# Substitutions in a nanobody against a Microbulbifer monooxygenase

A phenylalanine on a helix of the antibiotic biosynthesis monooxygenase from Microbulbifer marked a site that combined aromatic side chains, acidic helical residues and an accessible strand. The binder was a 119-residue nanobody. All structures and binding outcomes described here were predicted, and none was measured.

Target sequence: MNHNLFIIARISPKAEFFEQAKQAILSIVPNTLKEEGCLQFAVHEDGECLFLYEEWRSQEDLDKHYAMPYIAPIFEAYQEWLKEPVEINKLERLA

Starting nanobody, numbered sequentially along the chain: EVQLVESGGGLVQAGGSLRLFCAASGFAVSDVLMAWLRQAPGKRREWVALINRRGDISYAKSVKDRFTISRDNAKNTVSLQMNSLKPEDTAIYFCAKLAIEGGLLLYSWGQGTQVTVSS

Predicted starting complex, target first:
């Protein structure tokens, strides 16, 4: 069925790497928005963390996104840059 | 313990074929997204092929119609059949899994297997 997938991802960089982590995620936004299954990809910050509001057409499309060549290098850098792995919250839309 | 072990790499003439294997342990390959990625000298790692939990398959444009990913759930392996190889396919090939565990996005990679395509 055509149930869209809603995600809030939280990226928690170490303080000394916050700007690098921010720029890395911003750099992939144009390519991510061109992916057929990406319906929304918005990046926010509160000064300590980065928050991604994402809407995907399906889990398959999100799985494909995570395997894109521009994502893998960022995830490798994030092993050094983040205090913890990216937190993924899958959500159900209520309103 | 999660482990991914790639094998089957080697030296092959342009136009030839190779089959890569990825043996997985500590998880079922049918439960997660599995992918092949490659890294050529001086280049960034790029995805090549993937197979998700449903068995849906995608290929990078540069390898479509030449490479075939497959999954053997009984042996807990993923393989990559590579036909019509070109020198541009020379790279270290990595097997990877991607899964969300406990609300965290986790990538796991193997050590890689070298593929060298000579002209």
């Amino acid at each position: 069925m055509n149930h869209n997938l809603f995600i809030i991802a939280r990226i928690s960089p170490k303080a000394e790497f916050f700007e690098q982590a921010k720029q890395a995620i911003l750099s992939i936004v144009p390519n991510t928005l061109k992916e057929e299954g990406c319906l929304q990809f918005a990046v926010h910050e509160d000064g300590e963390c980065l928050f991604l509001y994402e809407e995907w057409r399906s889990q398959e499309d999100l799985d494909k996104h995570y395997a894109m060549p521009y994502i893998a290098p960022i995830f490798e850098a994030y092993q050094e840059w983040l205090k913890e792995p990216v937190e993924i919250n899958k959500l159900e839309r209520l309103a | 313990e999660v482990q991914l072990v790639e094998s089957g790499g080697g030296l092959v003439q342009a136009g030839g074929s190779l089959r890569l294997f990825c043996a997985a342990s500590g998880f079922a390959v049918s439960d997660v997204l599995m992918a092949w990625l490659r890294q050529a000298p001086g280049k960034r790692r790029e995805w090549v092929a993937l197979i998700n939990r449903r068995g849906d398959i995608s290929y990078a444009k540069s390898v479509k119609d030449r490479f075939t990913i497959s999954r053997d759930n009984a042996k807990n392996t993923v393989s990559l059949q590579m036909n019509s190889l070109k020198p541009e396919d020379t790279a270290i090939y990595f097997c990877a899994k991607l899964a969300i565990e406990g609300g965290l996005l986790l990538y796991s990679w193997g050590q890689g297997t070298q593929v060298t395509v000579s002209s």

In the starting model, CDR3 residues Leu105 and Tyr107 lay against that phenylalanine, target Phe75, while binder Gly103 and Leu105 formed backbone hydrogen bonds with target Ile88 and Val86. CDR2 faced target Glu60, Asp63 and Ala67. Framework Trp47 rested on target Pro69, and framework Arg45 formed a salt bridge with target Glu76. Each variant was made from the running best, initially this design, and its substitutions were discarded unless the prediction improved.

## Gly103Met

After Gly103Met, predicted affinity was much lower. The glycine had paired with the backbone of target Ile88, but the variant could not be placed reliably. A long hydrophobic side chain may have disturbed this part of CDR3.

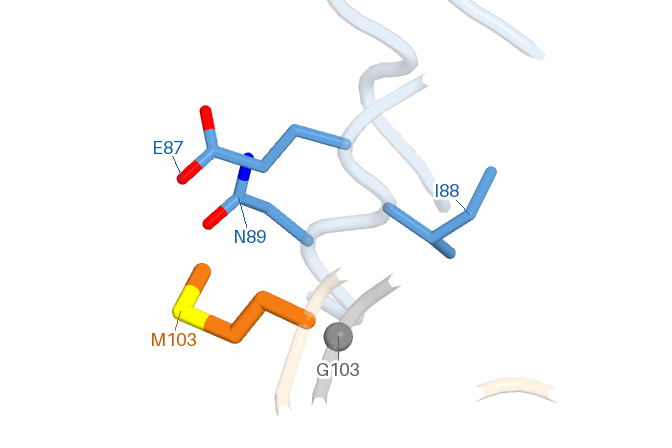
Gly103Met, with the old residue in gray, the new in orange, and target Glu87, Ile88 and Asn89 in blue. The close-ups each come from a single predicted structure, whose polar contacts are dashed; some don't hold up in repeat predictions, and the text doesn't count them.

## Gly103Tyr

The prediction for Gly103Tyr pointed to a large loss of affinity. No dependable pose showed whether the hydrogen bond to target Ile88 survived. As with methionine, a bulky, largely nonpolar side chain seemed ill suited beside the target's strand.

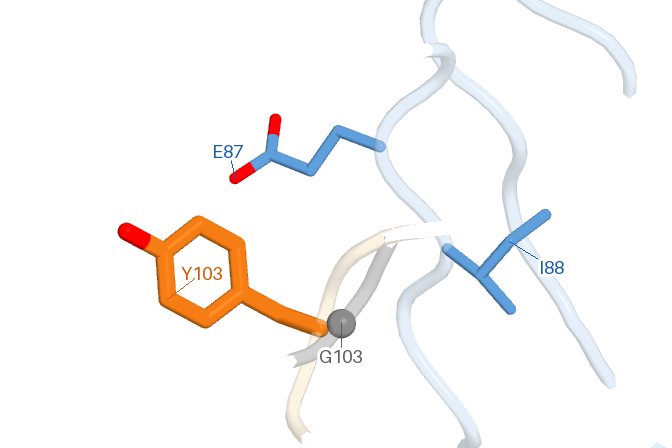
Gly103Tyr beside target Glu87 and Ile88.

## Leu33Ser, Asp56Ala and Leu105Ile

This combination was expected to be strongly detrimental to binding. It removed a possible repulsion between binder Asp56 and target Glu60, but also made a marginal CDR1 contact polar and reshaped the leucine lying on target Tyr66 and Phe75. With the pose uncertain, these effects could not be separated.

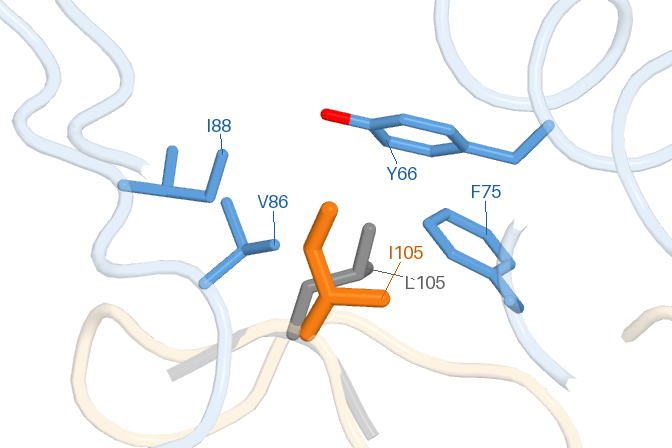
Leu105Ile with target Tyr66, Phe75, Val86 and Ile88.

## Leu33Trp, Ser58Gly and Tyr107Phe

This variant was predicted to lose affinity. Binder Leu33 had only grazed target Asp63 and Ala67, Ser58 had no consistent partner, and Tyr107 had touched target Phe75. Tryptophan might have crowded the helix, or glycine loosened CDR2, but the model was too uncertain to decide.

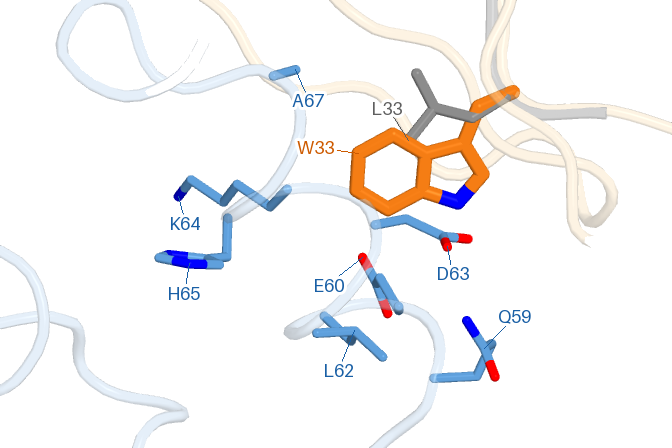
Leu33Trp laid onto the earlier pose, with target Asp63, Lys64 and Ala67.

## Asn52Lys, Gly103Val and Tyr107Trp

In this mutant, modelled binding was greatly diminished. The replaced residues had contacted target Asp63, Ile88 and Phe75, respectively. All three grew larger, so crowding was plausible, although no trustworthy complex emerged to show it.

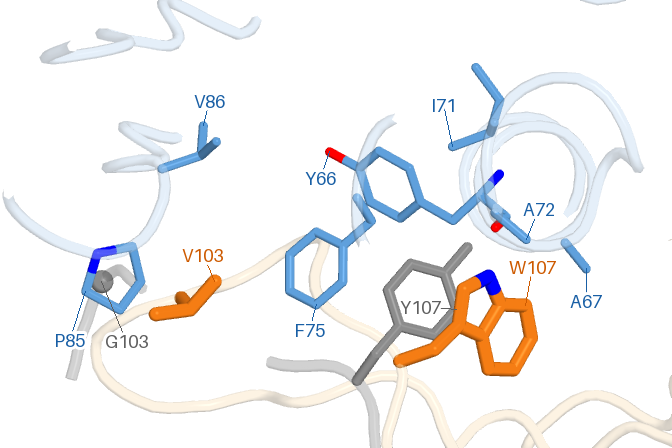
Tyr107Trp and Gly103Val laid onto the earlier pose, with target Tyr66, Phe75 and Val86.

## Arg53Gln, Leu104Ile and Leu105Val

After these substitutions, computed affinity was far lower. Binder Arg53 had scarcely reached target Gln59, whereas Leu104 had covered target Pro85 and Glu87, and Leu105 the target's aromatic pair. Adjacent β-branched residues may have fitted this surface poorly, though their contacts remained unresolved.

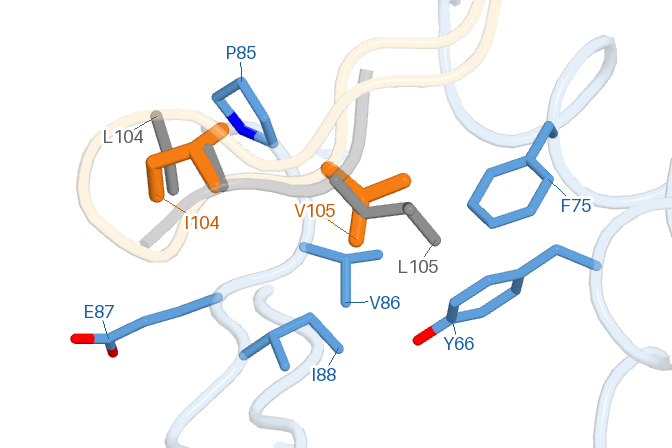
Leu105Val and Leu104Ile with target Tyr66, Phe75, Pro85 and Glu87.

## Leu98Tyr

Leu98Tyr read as a loss in predicted affinity. This CDR3 leucine had rested against target Tyr66. A larger, rigid ring may have been harder to accommodate there, but the tyrosine could not be positioned with confidence.

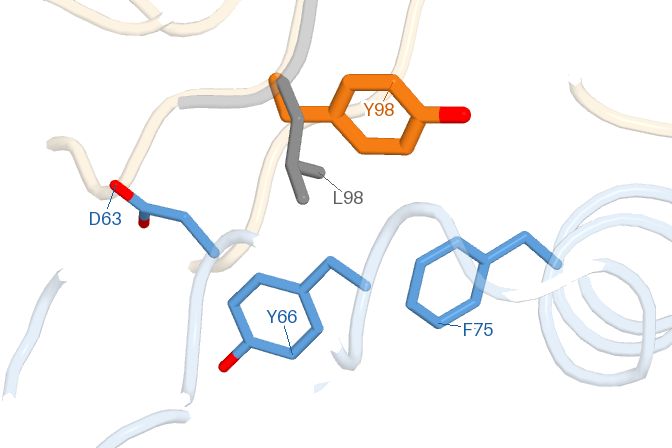
Leu98Tyr with target Asp63, Tyr66 and Phe75.

## Leu33Lys, Ser58Thr and Ile100Val

Relative to the running best, this set was predicted to be highly unfavorable for binding. Lysine introduced a charge near target Asp63, valine shortened the side chain touching target Ile88, and threonine replaced a serine with no regular contact. No reliable pose supported a new salt bridge or identified the cause.

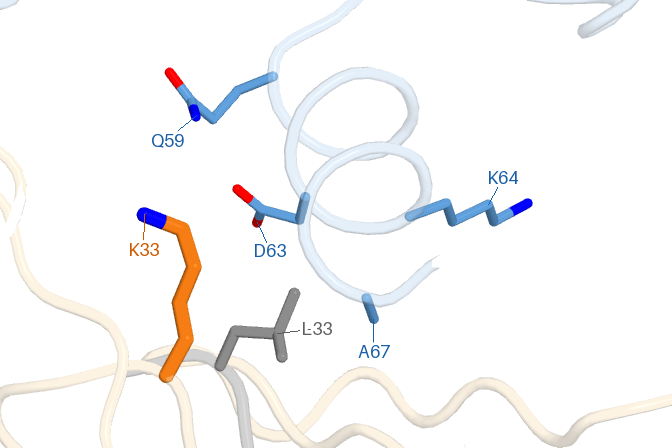
Leu33Lys with target Gln59, Asp63, Lys64 and Ala67.

## Asn52Ser, Asp56Asn and Tyr107Gly

This variant was expected to lose much of its affinity. It neutralized the charge near target Glu60, but shortened the residue against target Asp63 and deleted the ring against target Phe75. The binding mode was unclear, and lost packing may have outweighed any electrostatic relief.

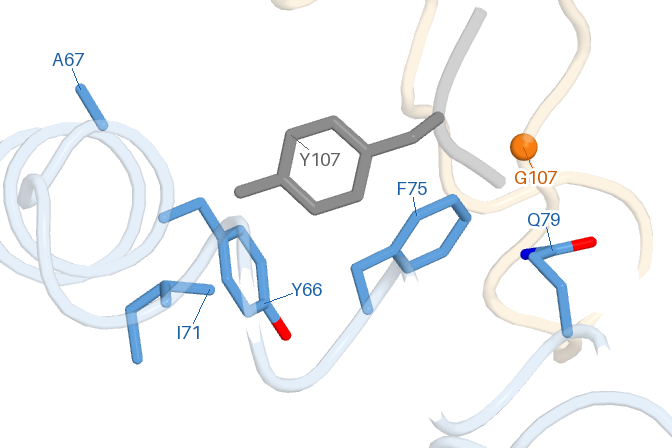
Tyr107Gly with target Tyr66, Phe75 and Gln79.

## Ser58Gly, Leu104Tyr and Leu105Phe

In this mutant, predicted binding was diminished. The two CDR3 leucines had spanned target Pro85, Glu87, Tyr66 and Phe75, while the serine had lacked a stable partner. Aromatic rings retained much of the hydrophobic character but may have been too broad for the space. The model did not settle on a placement that could confirm this.

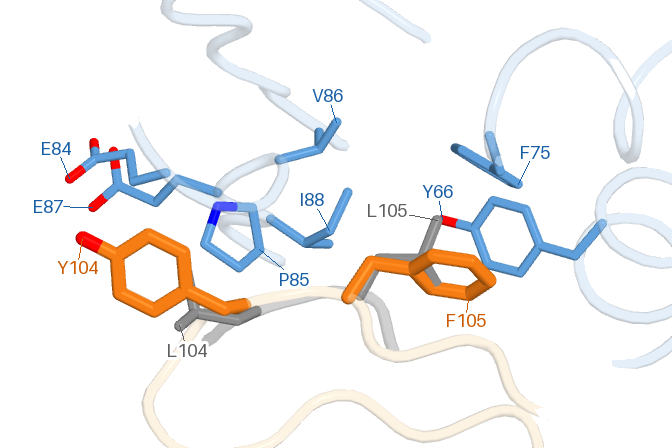
Leu105Phe and Leu104Tyr with target Tyr66, Phe75, Pro85 and Glu87.

## Tyr107Gly

After Tyr107Gly alone, predicted affinity was sharply lower. Glycine offered nothing to replace the tyrosine's contact with target Phe75, and the complex became poorly defined. The position probably needed a side chain, either for packing or to restrain CDR3.

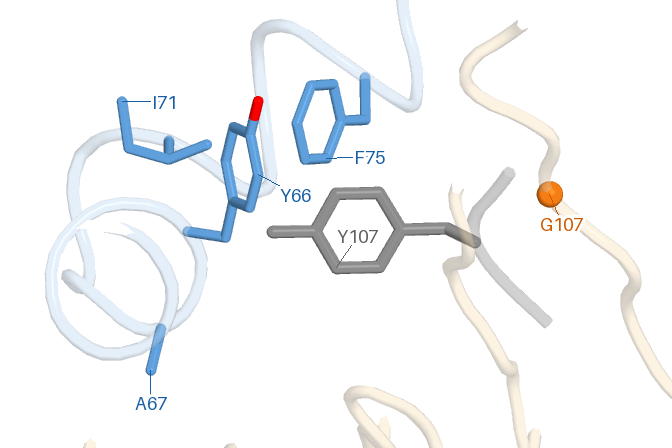
Tyr107Gly with target Tyr66, Ala67, Ile71 and Phe75.

## Asn52Arg

The prediction for Asn52Arg indicated a large loss of affinity. The CDR2 asparagine had sat against target Asp63, so a positive charge might have seemed complementary. No dependable pose showed such a pairing, and arginine may have been too long for a position already touching the helix.

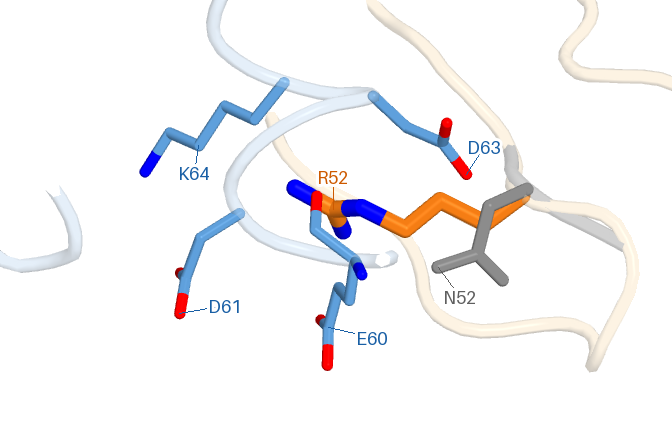
Asn52Arg laid onto the earlier pose, with target Glu60, Asp63 and Lys64.

## Asn52Lys

Asn52Lys was computed to be strongly detrimental to binding. The asparagine's contact with target Asp63 gave way to an unresolved interface. Together with the arginine result, this suggested that a nearby acid was not enough to accommodate a long, basic side chain here.

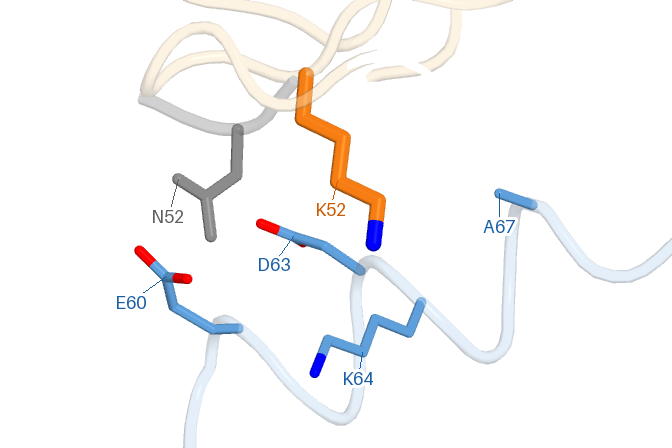
Asn52Lys with target Glu60, Asp63, Lys64 and Ala67.

## Leu33Lys, Leu50Val and Ile100Thr

This variant was predicted to lose a great deal of affinity. Binder Leu50 had lain on target Ala67, which binder Leu33 also brushed, and binder Ile100 had touched target Ile88. Each replacement was smaller or more polar and may have weakened hydrophobic packing, but the uncertain model singled out none of them.

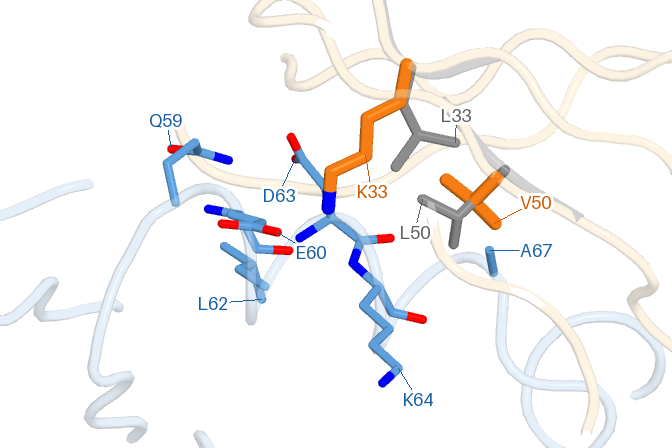
Leu50Val and Leu33Lys laid onto the earlier pose, with target Asp63, Lys64 and Ala67.

## Asn52Ser, Leu98Lys and Tyr107Thr

With these substitutions, modelled binding was severely diminished. The original residues had met target Asp63, Tyr66 and Phe75, respectively. Burying a lysine beside the aromatic patch could have been costly, as could shrinking the other two side chains, although the new contacts could not be established.

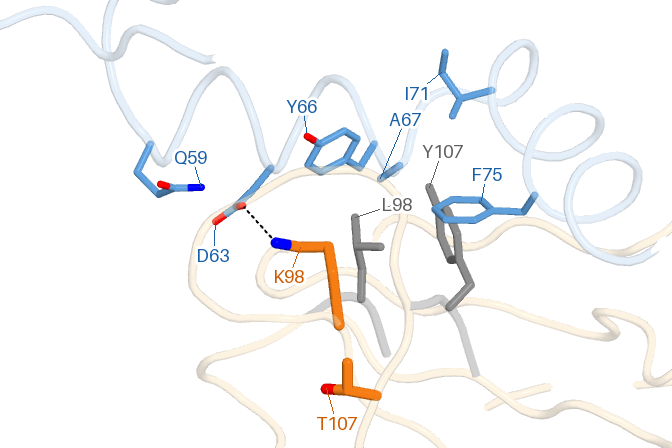
Leu98Lys and Tyr107Thr with target Asp63, Tyr66 and Phe75.

## Ser58Asp, Leu105Ile and Tyr107Met

After this combination, expected affinity was far lower. Both binder residues on target Phe75 changed at once, and a previously unengaged CDR2 position became acidic. The pose was again unreliable. Every variant replacing Leu105 had fared poorly, hinting that its shape mattered, but none had changed it alone.

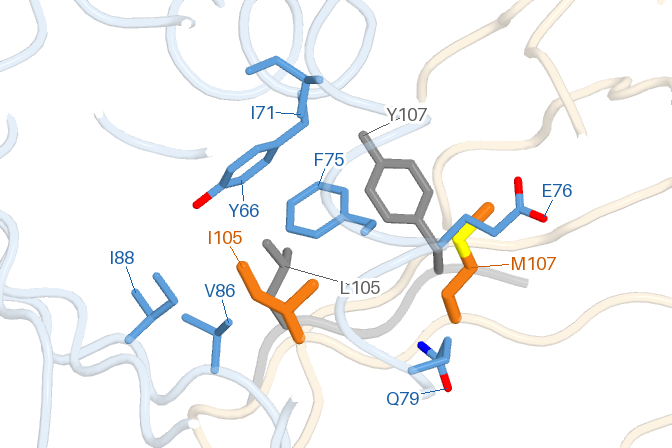
Leu105Ile and Tyr107Met with target Tyr66, Phe75, Gln79 and Val86.

## Tyr107Leu

Tyr107Leu read as a large gain in predicted affinity, and this variant became the running best. Whereas the tyrosine had rested on target Phe75, the leucine lay against target Gln79. Elsewhere, binder Arg53 and Arg54 gained contact with target Asp63, while binder Leu105 lost its contact with target Tyr66.

Because the substitution was made alone, the gain could be assigned to it. The changes in CDR2 suggested that a smaller aliphatic side chain let the whole nanobody settle differently, while still supplying the packing or restraint that glycine could not.

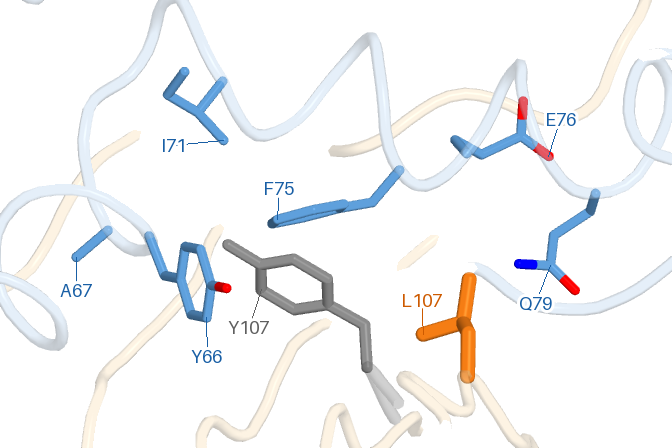
Tyr107Leu with target Tyr66, Phe75, Glu76 and Gln79.

## Arg54Asn, Ile100Glu and Gly103Asp

Relative to the running best carrying Leu107, this set was predicted to be beneficial for binding, and all three substitutions were kept. Binder Arg54 had leaned on target Glu60 and Asp63; asparagine stayed against Glu60 and formed a hydrogen bond to its backbone. Ile100Glu exchanged a hydrophobic contact with target Ile88 for a salt bridge with target Lys90. Binder Asp103 preserved the backbone hydrogen bond to target Ile88, despite bringing a like charge near target Glu87. In addition, binder Leu33 closed onto target Ala67 and binder Leu105 regained target Tyr66, while binder Ser58 lost a contact with target Pro69.

The new polar interactions may have outweighed the repulsion, but no substitution could be credited separately. The result did show that position 103 could accept something other than glycine, at least in this context.

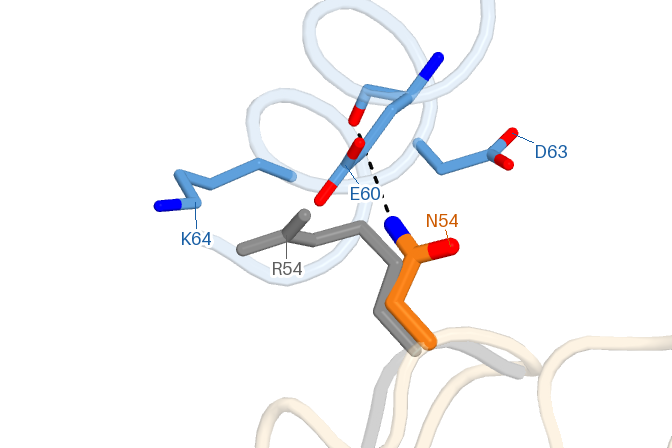
Arg54Asn with target Glu60, Asp63 and Lys64.

## The resulting design

The best design overall carried Arg54Asn, Ile100Glu, Gly103Asp and Tyr107Leu. It was predicted to bind far better than the starting nanobody, and its interface was modelled with confidence.

Final nanobody sequence: EVQLVESGGGLVQAGGSLRLFCAASGFAVSDVLMAWLRQAPGKRREWVALINRNGDISYAKSVKDRFTISRDNAKNTVSLQMNSLKPEDTAIYFCAKLAEEGDLLLLSWGQGTQVTVSS

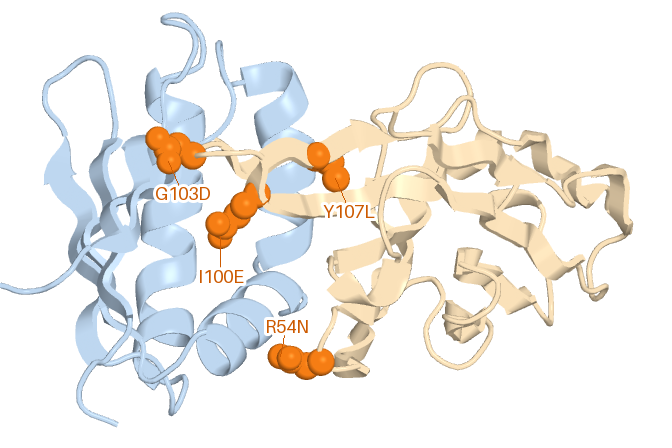
The final complex, with the target in pale blue, the binder in pale orange, and side chains that differ from the start as orange spheres.

## What the predictions favored at this site

The predictions favored a leucine-rich CDR3 over the target's aromatic patch and its surroundings. Binder Leu98 and Leu105 covered target Phe75, with Leu105 also on target Tyr66, while binder Leu104 and Leu106 lay on target Pro85. The clearest preference was at binder position 107, where leucine against target Gln79 was far better than tyrosine, and glycine far worse. Backbone hydrogen bonds from binder positions 103 and 105 held the loop along target Ile88 and Val86, and an acid at position 100 complemented target Lys90.

On the helical face, the favored design used compact polar residues, binder Asn52, Asn54 and Ser58, to hydrogen-bond to the backbone of target Asp63, Glu60 and Ala67. The salt bridge to target Asp63 came from binder Arg53. Binder Leu33 and Leu50 covered target Ala67, and framework Arg45, Trp47 and Trp109 extended the interface to target Glu76, Pro69 and Gln79, respectively.

Single substitutions argued against long basic residues at binder position 52, tyrosine at 98, methionine or tyrosine at 103, and glycine at 107. The predictions also favored leaving Leu33, Leu104 and Leu105 intact, although that evidence came only from combined substitutions.